# A nanobody interface on a fungal thiamine pyrophosphokinase

The site on thiamine pyrophosphokinase from Hypocreomycetidae poses a problem of mixed chemistry. Nonpolar side chains, which gain from being buried, lie beside charged ones, which give up their water at a cost. The binder facing this surface is a nanobody of 113 residues. All structures here are computed, and every effect on binding is a judgment drawn from the predicted interface, not a measurement.

Target sequence: MDKWYNLLALVRPDPMLTPHEALTRVAADGGANRLHDLNKAAEAQSHPPYNNLDVIIGDLDSLLPSVKDYYTTLEKPAQVIHDPDQYSTDFAKAVSWIRSNHGPKTDIVALGGLGGRVDQGLSQVHHLYLFQPGPDYAQGKLYLVSGQSLTFLLKPGHHSIWVREDGEDVFGKHVGIIPIGGTSYITTKGLEWDVENWETKFGGHISTSNHVLPETRVVEIETTETVLFTIALVGTE

Starting nanobody: QVQLQESGGGLVQAGGSLRLSCAASGNKRSLVLMGWYRQAPGKEREFVAAILVGFKTWYADSVKGRFTISRDNAKNTVYLQMNSLKPEDTAVYYCASLDYGYWGQGTQVTVSS

Computed backbone of the complex, before any changes:
Amino acid sequence: MDKWYNLLALVRPDPMLTPHEALTRVAADGGANRLHDLNKAAEAQSHPPYNNLDVIIGDLDSLLPSVKDYYTTLEKPAQVIHDPDQYSTDFAKAVSWIRSNHGPKTDIVALGGLGGRVDQGLSQVHHLYLFQPGPDYAQGKLYLVSGQSLTFLLKPGHHSIWVREDGEDVFGKHVGIIPIGGTSYITTKGLEWDVENWETKFGGHISTSNHVLPETRVVEIETTETVLFTIALVGTE
Amino acid sequence: QVQLQESGGGLVQAGGSLRLSCAASGNKRSLVLMGWYRQAPGKEREFVAAILVGFKTWYADSVKGRFTISRDNAKNTVYLQMNSLKPEDTAVYYCASLDYGYWGQGTQVTVSS
Repeated sequence: MDKWYNLLALVRPDPMLTPHEALTRVAADGGANRLHDLNKAAEAQSHPPYNNLDVIIGDLDSLLPSVKDYYTTLEKPAQVIHDPDQYSTDFAKAVSWIRSNHGPKTDIVALGGLGGRVDQGLSQVHHLYLFQPGPDYAQGKLYLVSGQSLTFLLKPGHHSIWVREDGEDVFGKHVGIIPIGGTSYITTKGLEWDVENWETKFGGHISTSNHVLPETRVVEIETTETVLFTIALVGTE
Repeated sequence: QVQLQESGGGLVQAGGSLRLSCAASGNKRSLVLMGWYRQAPGKEREFVAAILVGFKTWYADSVKGRFTISRDNAKNTVYLQMNSLKPEDTAVYYCASLDYGYWGQGTQVTVSS
């Protein structure tokens, strides 16, 4: 099943607005169902439930009534926001809410965002660009985390990505550098197929299924335009 | 299932330092986004720090410059280095897997004046 049931947004709080709140969790519609499933698994193991859910937002067609009741009757209840706009996704509603309530420089980690249907994956890539306009990260960084990969944008310039420390790896070897937004020239160091000032574009050359070399600790990437970077997590072959 | 176990808490004088550890066992693939929270008596649990695998960290303003979150992937362990401790840092400190919503059992930190 390749549907997206679960979108959890993690934000760095703005202490000027909420001095006691350091992290805000927003569930995009059915993402609250997923969090509730994790809570039930934790309780079965006598672990504390993860009840830190601040907002549930979306058109609410996927939210189970029992999950809504659970999170709205806690001592610190979640706010449920019905946004029926048919021209935006529930993910976009969640990001927009965060940016409006915590300021434009809030970093966001989106959980459960990639996989399955191609159009759903491309929609999430679109959101990376939509919410990070321009040549830098002026509106905060957005990271997409799935069970298989970590995906984010590289803005023009030089980037150092620490992919390996001593001991066991968290990242797998597969790397993609994908010029979604148009032609770029990239220079890489630390990959099996390193390039120098290499033209990359759809309809030309793209760097997919590249590999981090076994000895590489830091992958270095220079890019002239914004590109998508994705790296596999361990056990994703 | 992931299990999280905190250690390193204790009694320390103001201005002192402690290093907390969070050892994870079970499905190690799930430890992409890890964090620390704390809860003082009579208060709500509050965020302290988070680390996204490899490089990105976030801190509560009350601990910035004093606390450092880090991880050792070889030991599947997340650390919280706490320097320049204050009495208001007294709390039970919890480790969490933020991507899966699991908590550890907590470790007590007491900072005496």

Residues are numbered sequentially along each chain, not by an antibody scheme.

## CDR3 and CDR2

In round 1, G101I is expected to make binding neither stronger nor weaker. Gly101, in the binder's CDR3, only grazes the target's Tyr50, whereas isoleucine rests against Leu35, Leu38 and Tyr50. The added nonpolar contact brings no evident benefit, and the starting design stays.

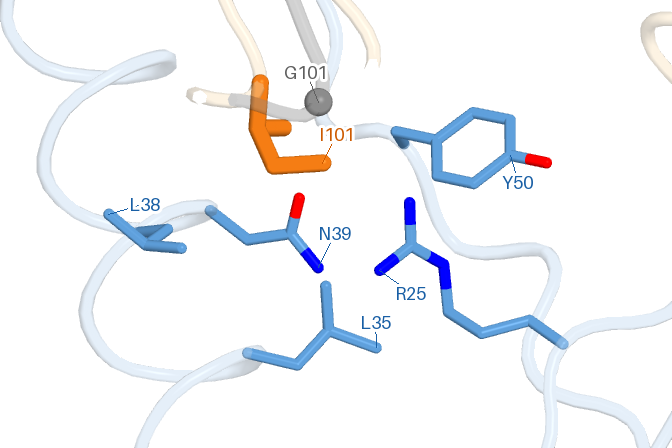
The G101I site, with the old residue in gray, the new one in orange, and target residues including Leu35, Leu38 and Tyr50 in blue. Only one of the repeated predictions is pictured each time, with dashes for its possible hydrogen bonds; the text follows the consensus of the predictions, so the two can differ.

Carrying K56Y in round 2, the binder is predicted to attach far less firmly. Lys56 in CDR2 forms a salt bridge with the target's Asp107 and lies against its Tyr143. The tyrosine variant cannot be placed reliably, so its contacts are unknown, although losing the charge pair is a plausible cause. Lysine stays.

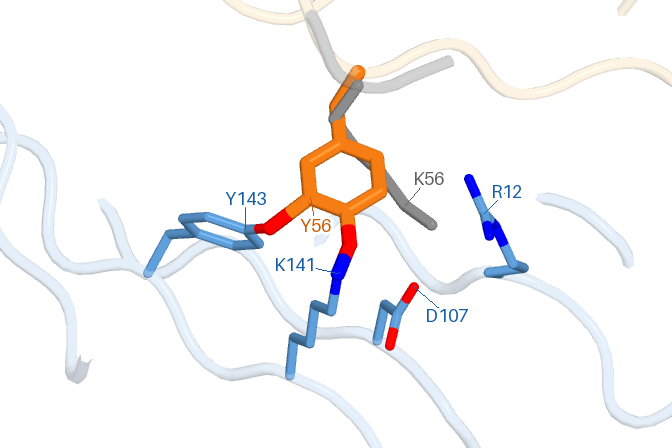
K56Y shown with target residues Arg12, Asp107, Lys141 and Tyr143.

Round 3 tests Y59L, and the predicted affinity is flat. Neither tyrosine nor leucine at this CDR2 position makes lasting contact with the target, which fits the result. The mutation is not kept.

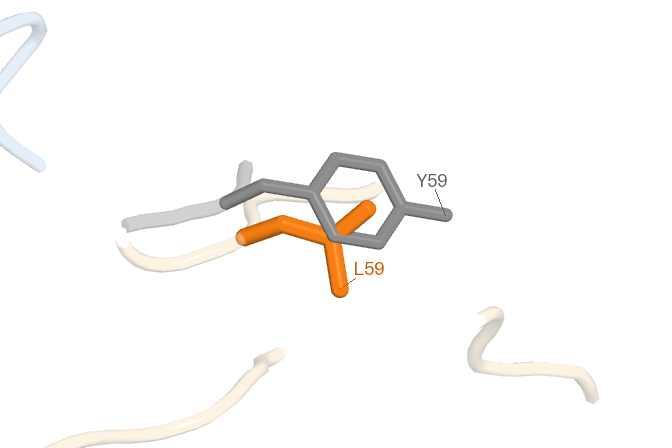
Y59L, with no target residue near enough to be drawn.

There is reason to expect that Y59D, in round 4, leaves binding about the same. Aspartate also finds no steady partner. A hydrogen bond from the binder's Arg29 to the backbone of the target's Gly147 disappears without apparent cost, and Tyr59 remains.

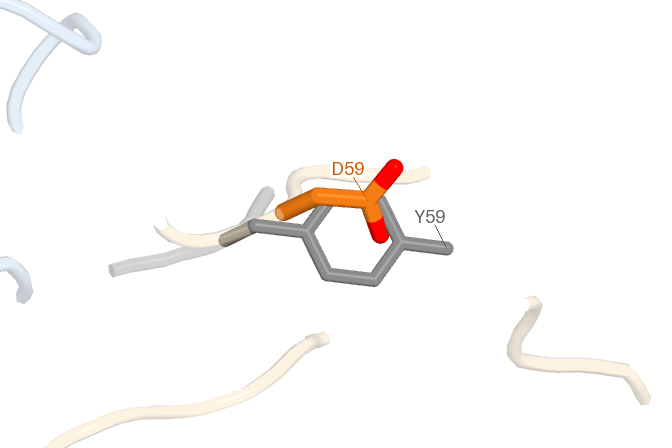
Y59D, with no target residue in drawing range.

With V53G in round 5, the binder is predicted to attach more firmly. Val53 in CDR2 presses on the target's Val170 and Phe171, while glycine only brushes these and Glu168. The binder's Phe55 now reaches the target's Trp162, and its framework residue Asn73 shifts from the target's Val170 to Asp169. Removing the side chain may let the loop settle so that its neighbors fit better. This variant becomes the best design so far.

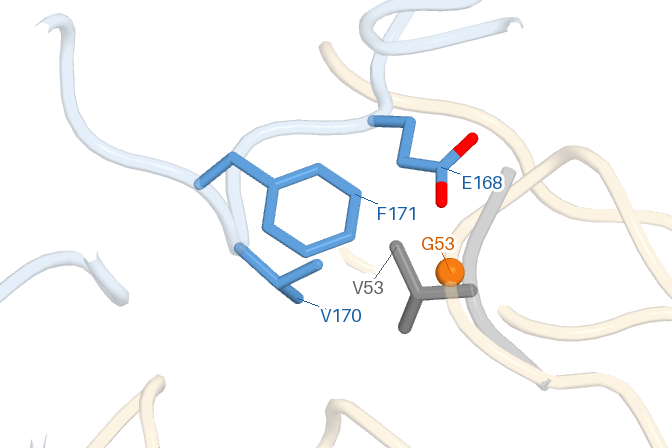
V53G shown with target residues Glu168, Val170 and Phe171.

## CDR1 and the surface around the target's Val170

Round 6 adds V32F to the Gly53 design, and the predicted affinity falls sharply. Val32 in CDR1 sits against the target's Val170 and Leu233, and phenylalanine extends this to Val145 and Phe171. However, the binder's Leu33, Phe55 and Asn73 lose their respective contacts with Val109, Trp162 and Asp169. The ring may wedge the surfaces apart, and it is not kept.

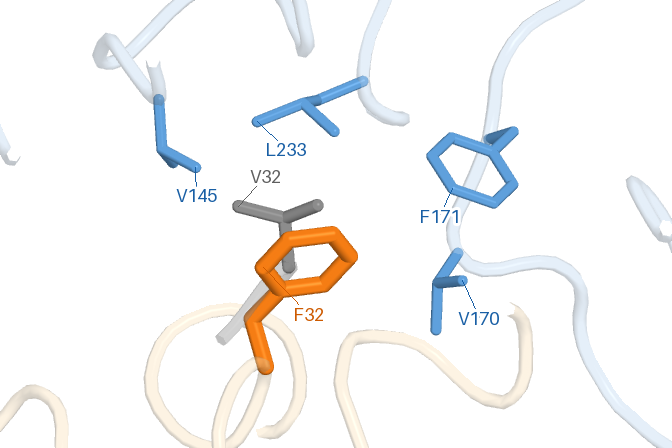
V32F among target residues Val145, Val170, Phe171 and Leu233.

In round 7, L31I is expected to weaken binding. Either side chain at this CDR1 position only skims the target's Val170. The binder's Ser30 gains hydrogen bonds to the target backbone at Val170 and Val234, and its Arg71 meets Val170, while its Asn73 leaves Asp169. These shifts do not clearly explain the decline. Leu31 stays.

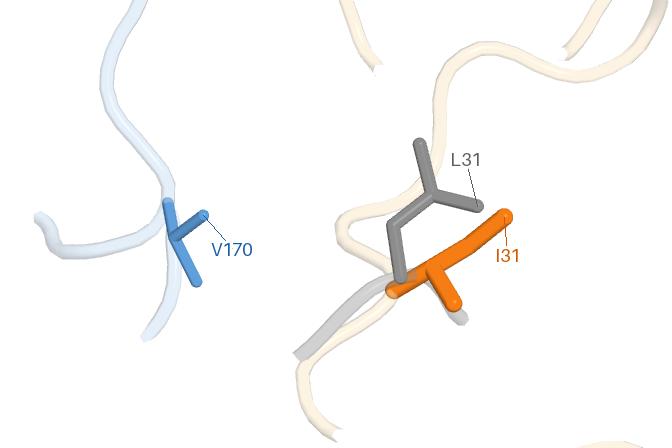
L31I beside the target's Val170.

Carrying K28R in round 8, the binder is predicted to hold about as firmly as before. Lys28 in CDR1 pairs with the target's Asp169. Arginine instead forms a salt bridge with Glu168, hydrogen bonds to that residue's backbone and touches Val234. One acidic partner seems to substitute for another, and lysine is retained.

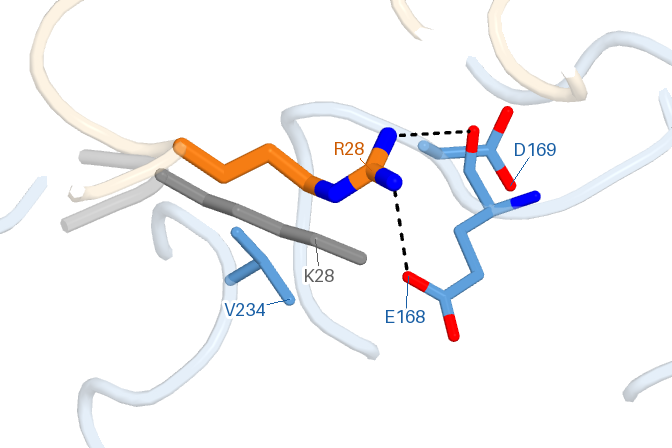
K28R shown with target residues Glu168, Asp169 and Val234.

For V32M, in round 9, the computed affinity is down. Methionine keeps valine's contacts and adds the target's Val145 and Phe171. Elsewhere, the binder's Gln1 and Leu33 pick up the target's Gln45 and Leu8, respectively, but its Glu44 no longer lies against Lys76. Extra bulk may again displace the binder, with a flexible chain costing less than a rigid ring. Valine stays.

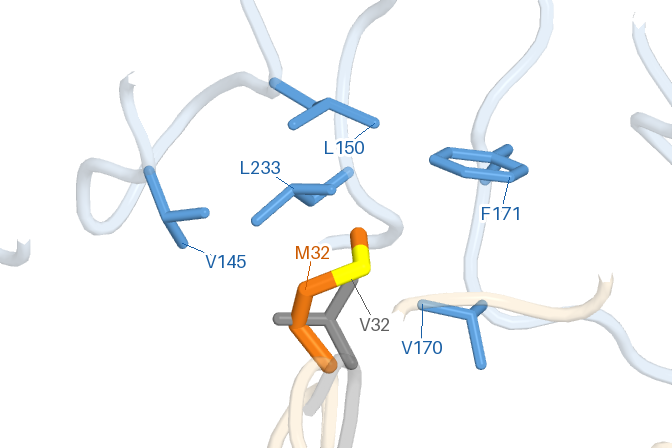
V32M among target residues Val145, Leu150, Val170, Phe171 and Leu233.

## CDR2 and CDR1 against the target's strands and loops

There is reason to expect that K56L, in round 10, makes binding weaker. Leucine leans on the target's Tyr143 but cannot replace the salt bridge to Asp107. Together with K56Y, this suggests that the positive charge matters more here than nonpolar contact, and Lys56 is kept.

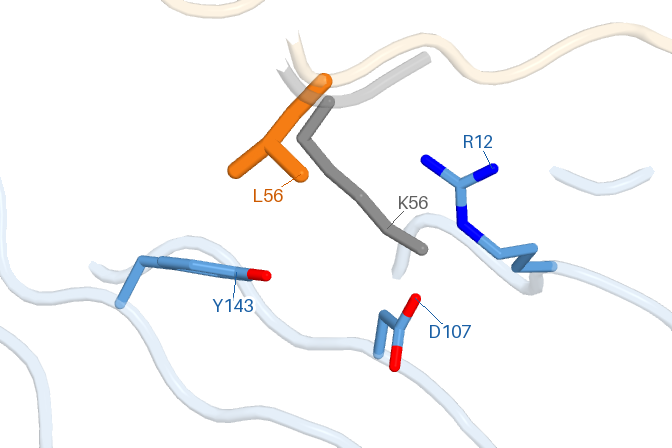
K56L shown with target residues Arg12, Asp107 and Tyr143.

With G53Q in round 11, the binder is predicted to attach much less firmly. Glycine sits lightly against the target's Glu168, Val170 and Phe171, whereas the glutamine variant yields no dependable arrangement of the complex. Crowding is possible, but there are no contacts to confirm it. Glycine stays.

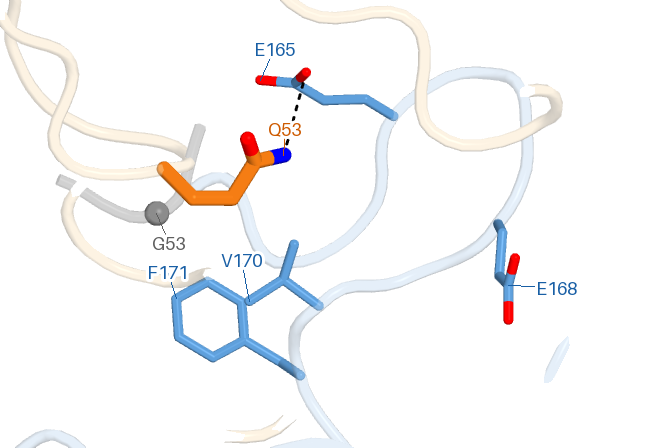
G53Q shown with target residues Glu165, Glu168, Val170 and Phe171.

Round 12 tests V32Q, and the modelled affinity drops steeply. Glutamine keeps contact with the target's Leu233 but loses Val170, and the binder's Glu44 stops resting on the target's Lys76. A polar amide is probably ill suited to this hydrophobic patch, as well as being longer than valine. The mutation is dropped.

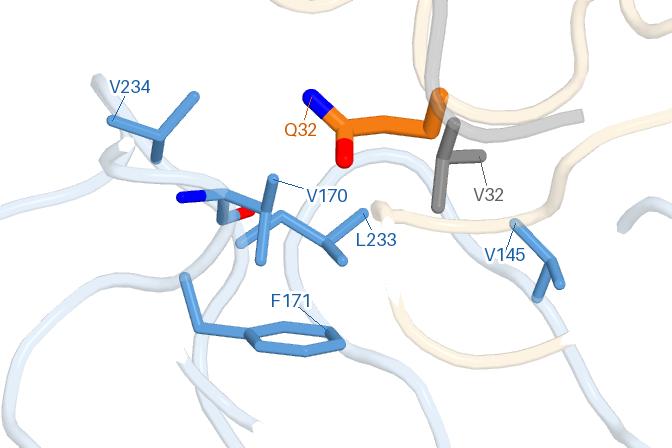
V32Q among target residues Val145, Val170, Phe171, Leu233 and Val234.

In round 13, G53T is expected to weaken binding. Threonine, shaped much like the original valine, restores close contact with the target's Val170 and Phe171. The binder's Phe55 and Asn73 give up the contacts they gained in round 5, and its Glu44 loses its packing against the target's Lys76. Even a small branched side chain appears to obstruct the loop, and glycine remains.

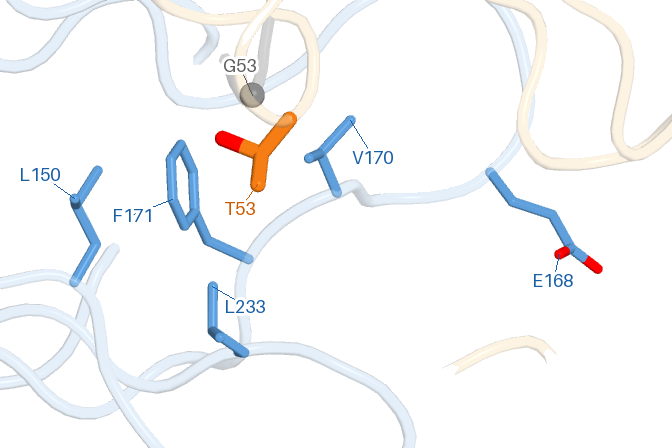
G53T shown with target residues including Glu168, Val170 and Phe171.

Carrying G53N in round 14, the binder is predicted to hold far more loosely. Asparagine also lodges against the target's Val170 and Phe171, with the same losses elsewhere as threonine. The contacts alone do not explain the larger penalty, which may reflect an amide pressed onto nonpolar groups. The mutation is not kept.

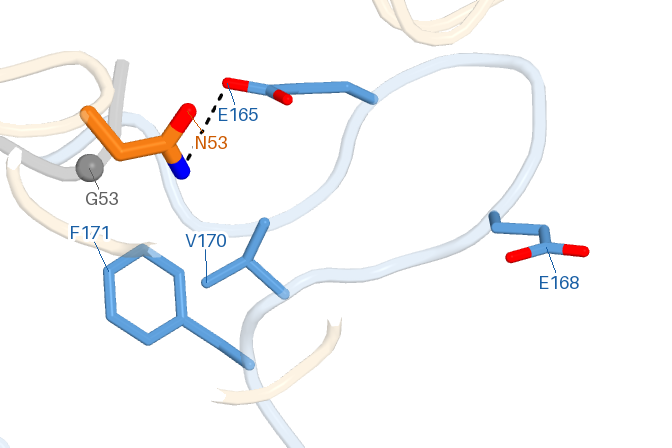
G53N beside target residues Glu165, Glu168, Val170 and Phe171.

For G53E, in round 15, the predicted affinity is sharply down. Glutamate meets the target's Val170 and Phe171 and brings its negative charge near Glu165, while the binder's Phe55 parts from Trp162. Repulsion probably compounds the crowding, and Gly53 stays.

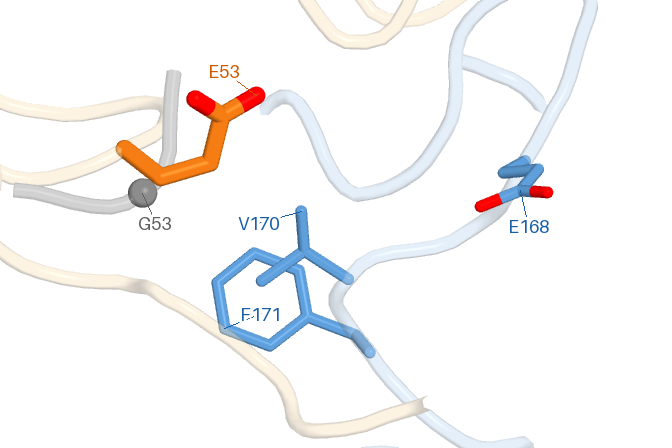
G53E shown with target residues Glu168, Val170 and Phe171.

There is reason to expect that G54H, in round 16, makes binding stronger. Gly54 in CDR2 offers a backbone hydrogen bond to the target's Glu168. Histidine instead fits against Trp162, Glu165 and Asp169 and hydrogen bonds to both acidic residues. Its ring is flat and polar, which plausibly suits a spot where a tryptophan adjoins carboxylates. G54H joins V53G in the best design so far.

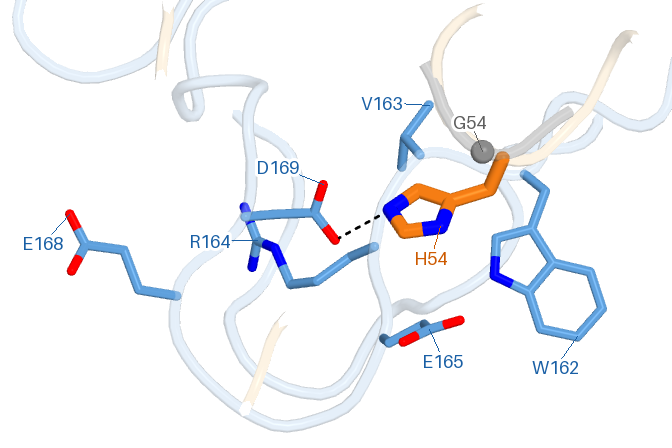
G54H shown with target residues including Trp162, Glu165, Glu168 and Asp169.

With R29S in round 17, the binder is predicted to attach with about equal firmness. Arg29 in CDR1 lies along the target's Leu233 and Thr236 and hydrogen bonds to the backbone of Gly235. Serine touches only Leu233, so the contacts at the very end of the target chain seem to add little. Arginine is retained.

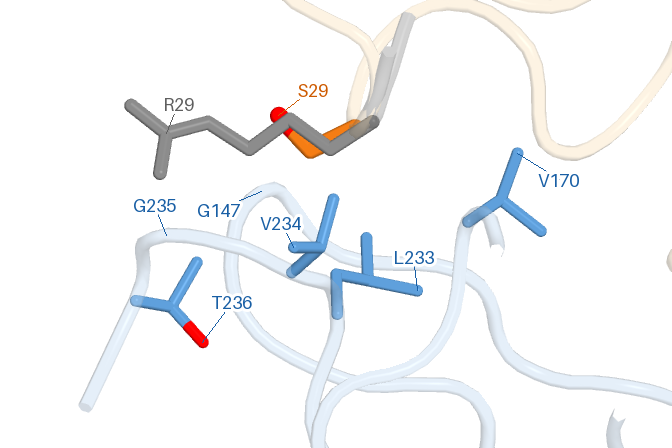
R29S beside target residues including Leu233, Gly235 and Thr236.

## The whole interface

The best design overall carries V53G and G54H. It is predicted to bind better than the starting nanobody, with moderate confidence in the modelled interface.

Final nanobody: QVQLQESGGGLVQAGGSLRLSCAASGNKRSLVLMGWYRQAPGKEREFVAAILGHFKTWYADSVKGRFTISRDNAKNTVYLQMNSLKPEDTAVYYCASLDYGYWGQGTQVTVSS

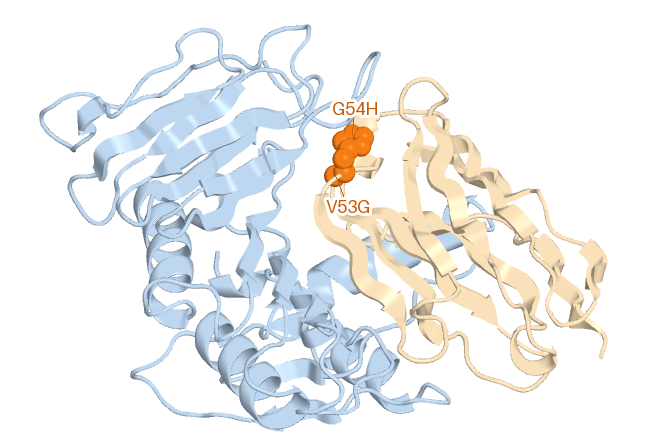
The final complex, with the target in pale blue, the binder in pale orange and the side chains that differ from the start as orange spheres.

The predictions favor a binder whose CDR2 fits closely against the target. That means no side chain at position 53, a ring able to hydrogen bond at 54, as in histidine, and a positive charge at 56 facing the target's Asp107. In CDR1, they favor a compact nonpolar residue at 32, with valine the best of those tried, and leucine over isoleucine at 31. The binder's Phe47, Leu52, Phe55 and Trp58 cover nonpolar target surface in the model, although no mutation tests their importance. Binder positions 28, 29, 59 and 101 tolerate the changes tried without gaining from them.

The predictions disfavor every side chain tried at binder position 53, especially an amide or an acid, as well as added bulk or polarity at 32 and loss of the charge at 56. On this target, extra contact at one residue is a poor guide unless the rest of the interface stays seated.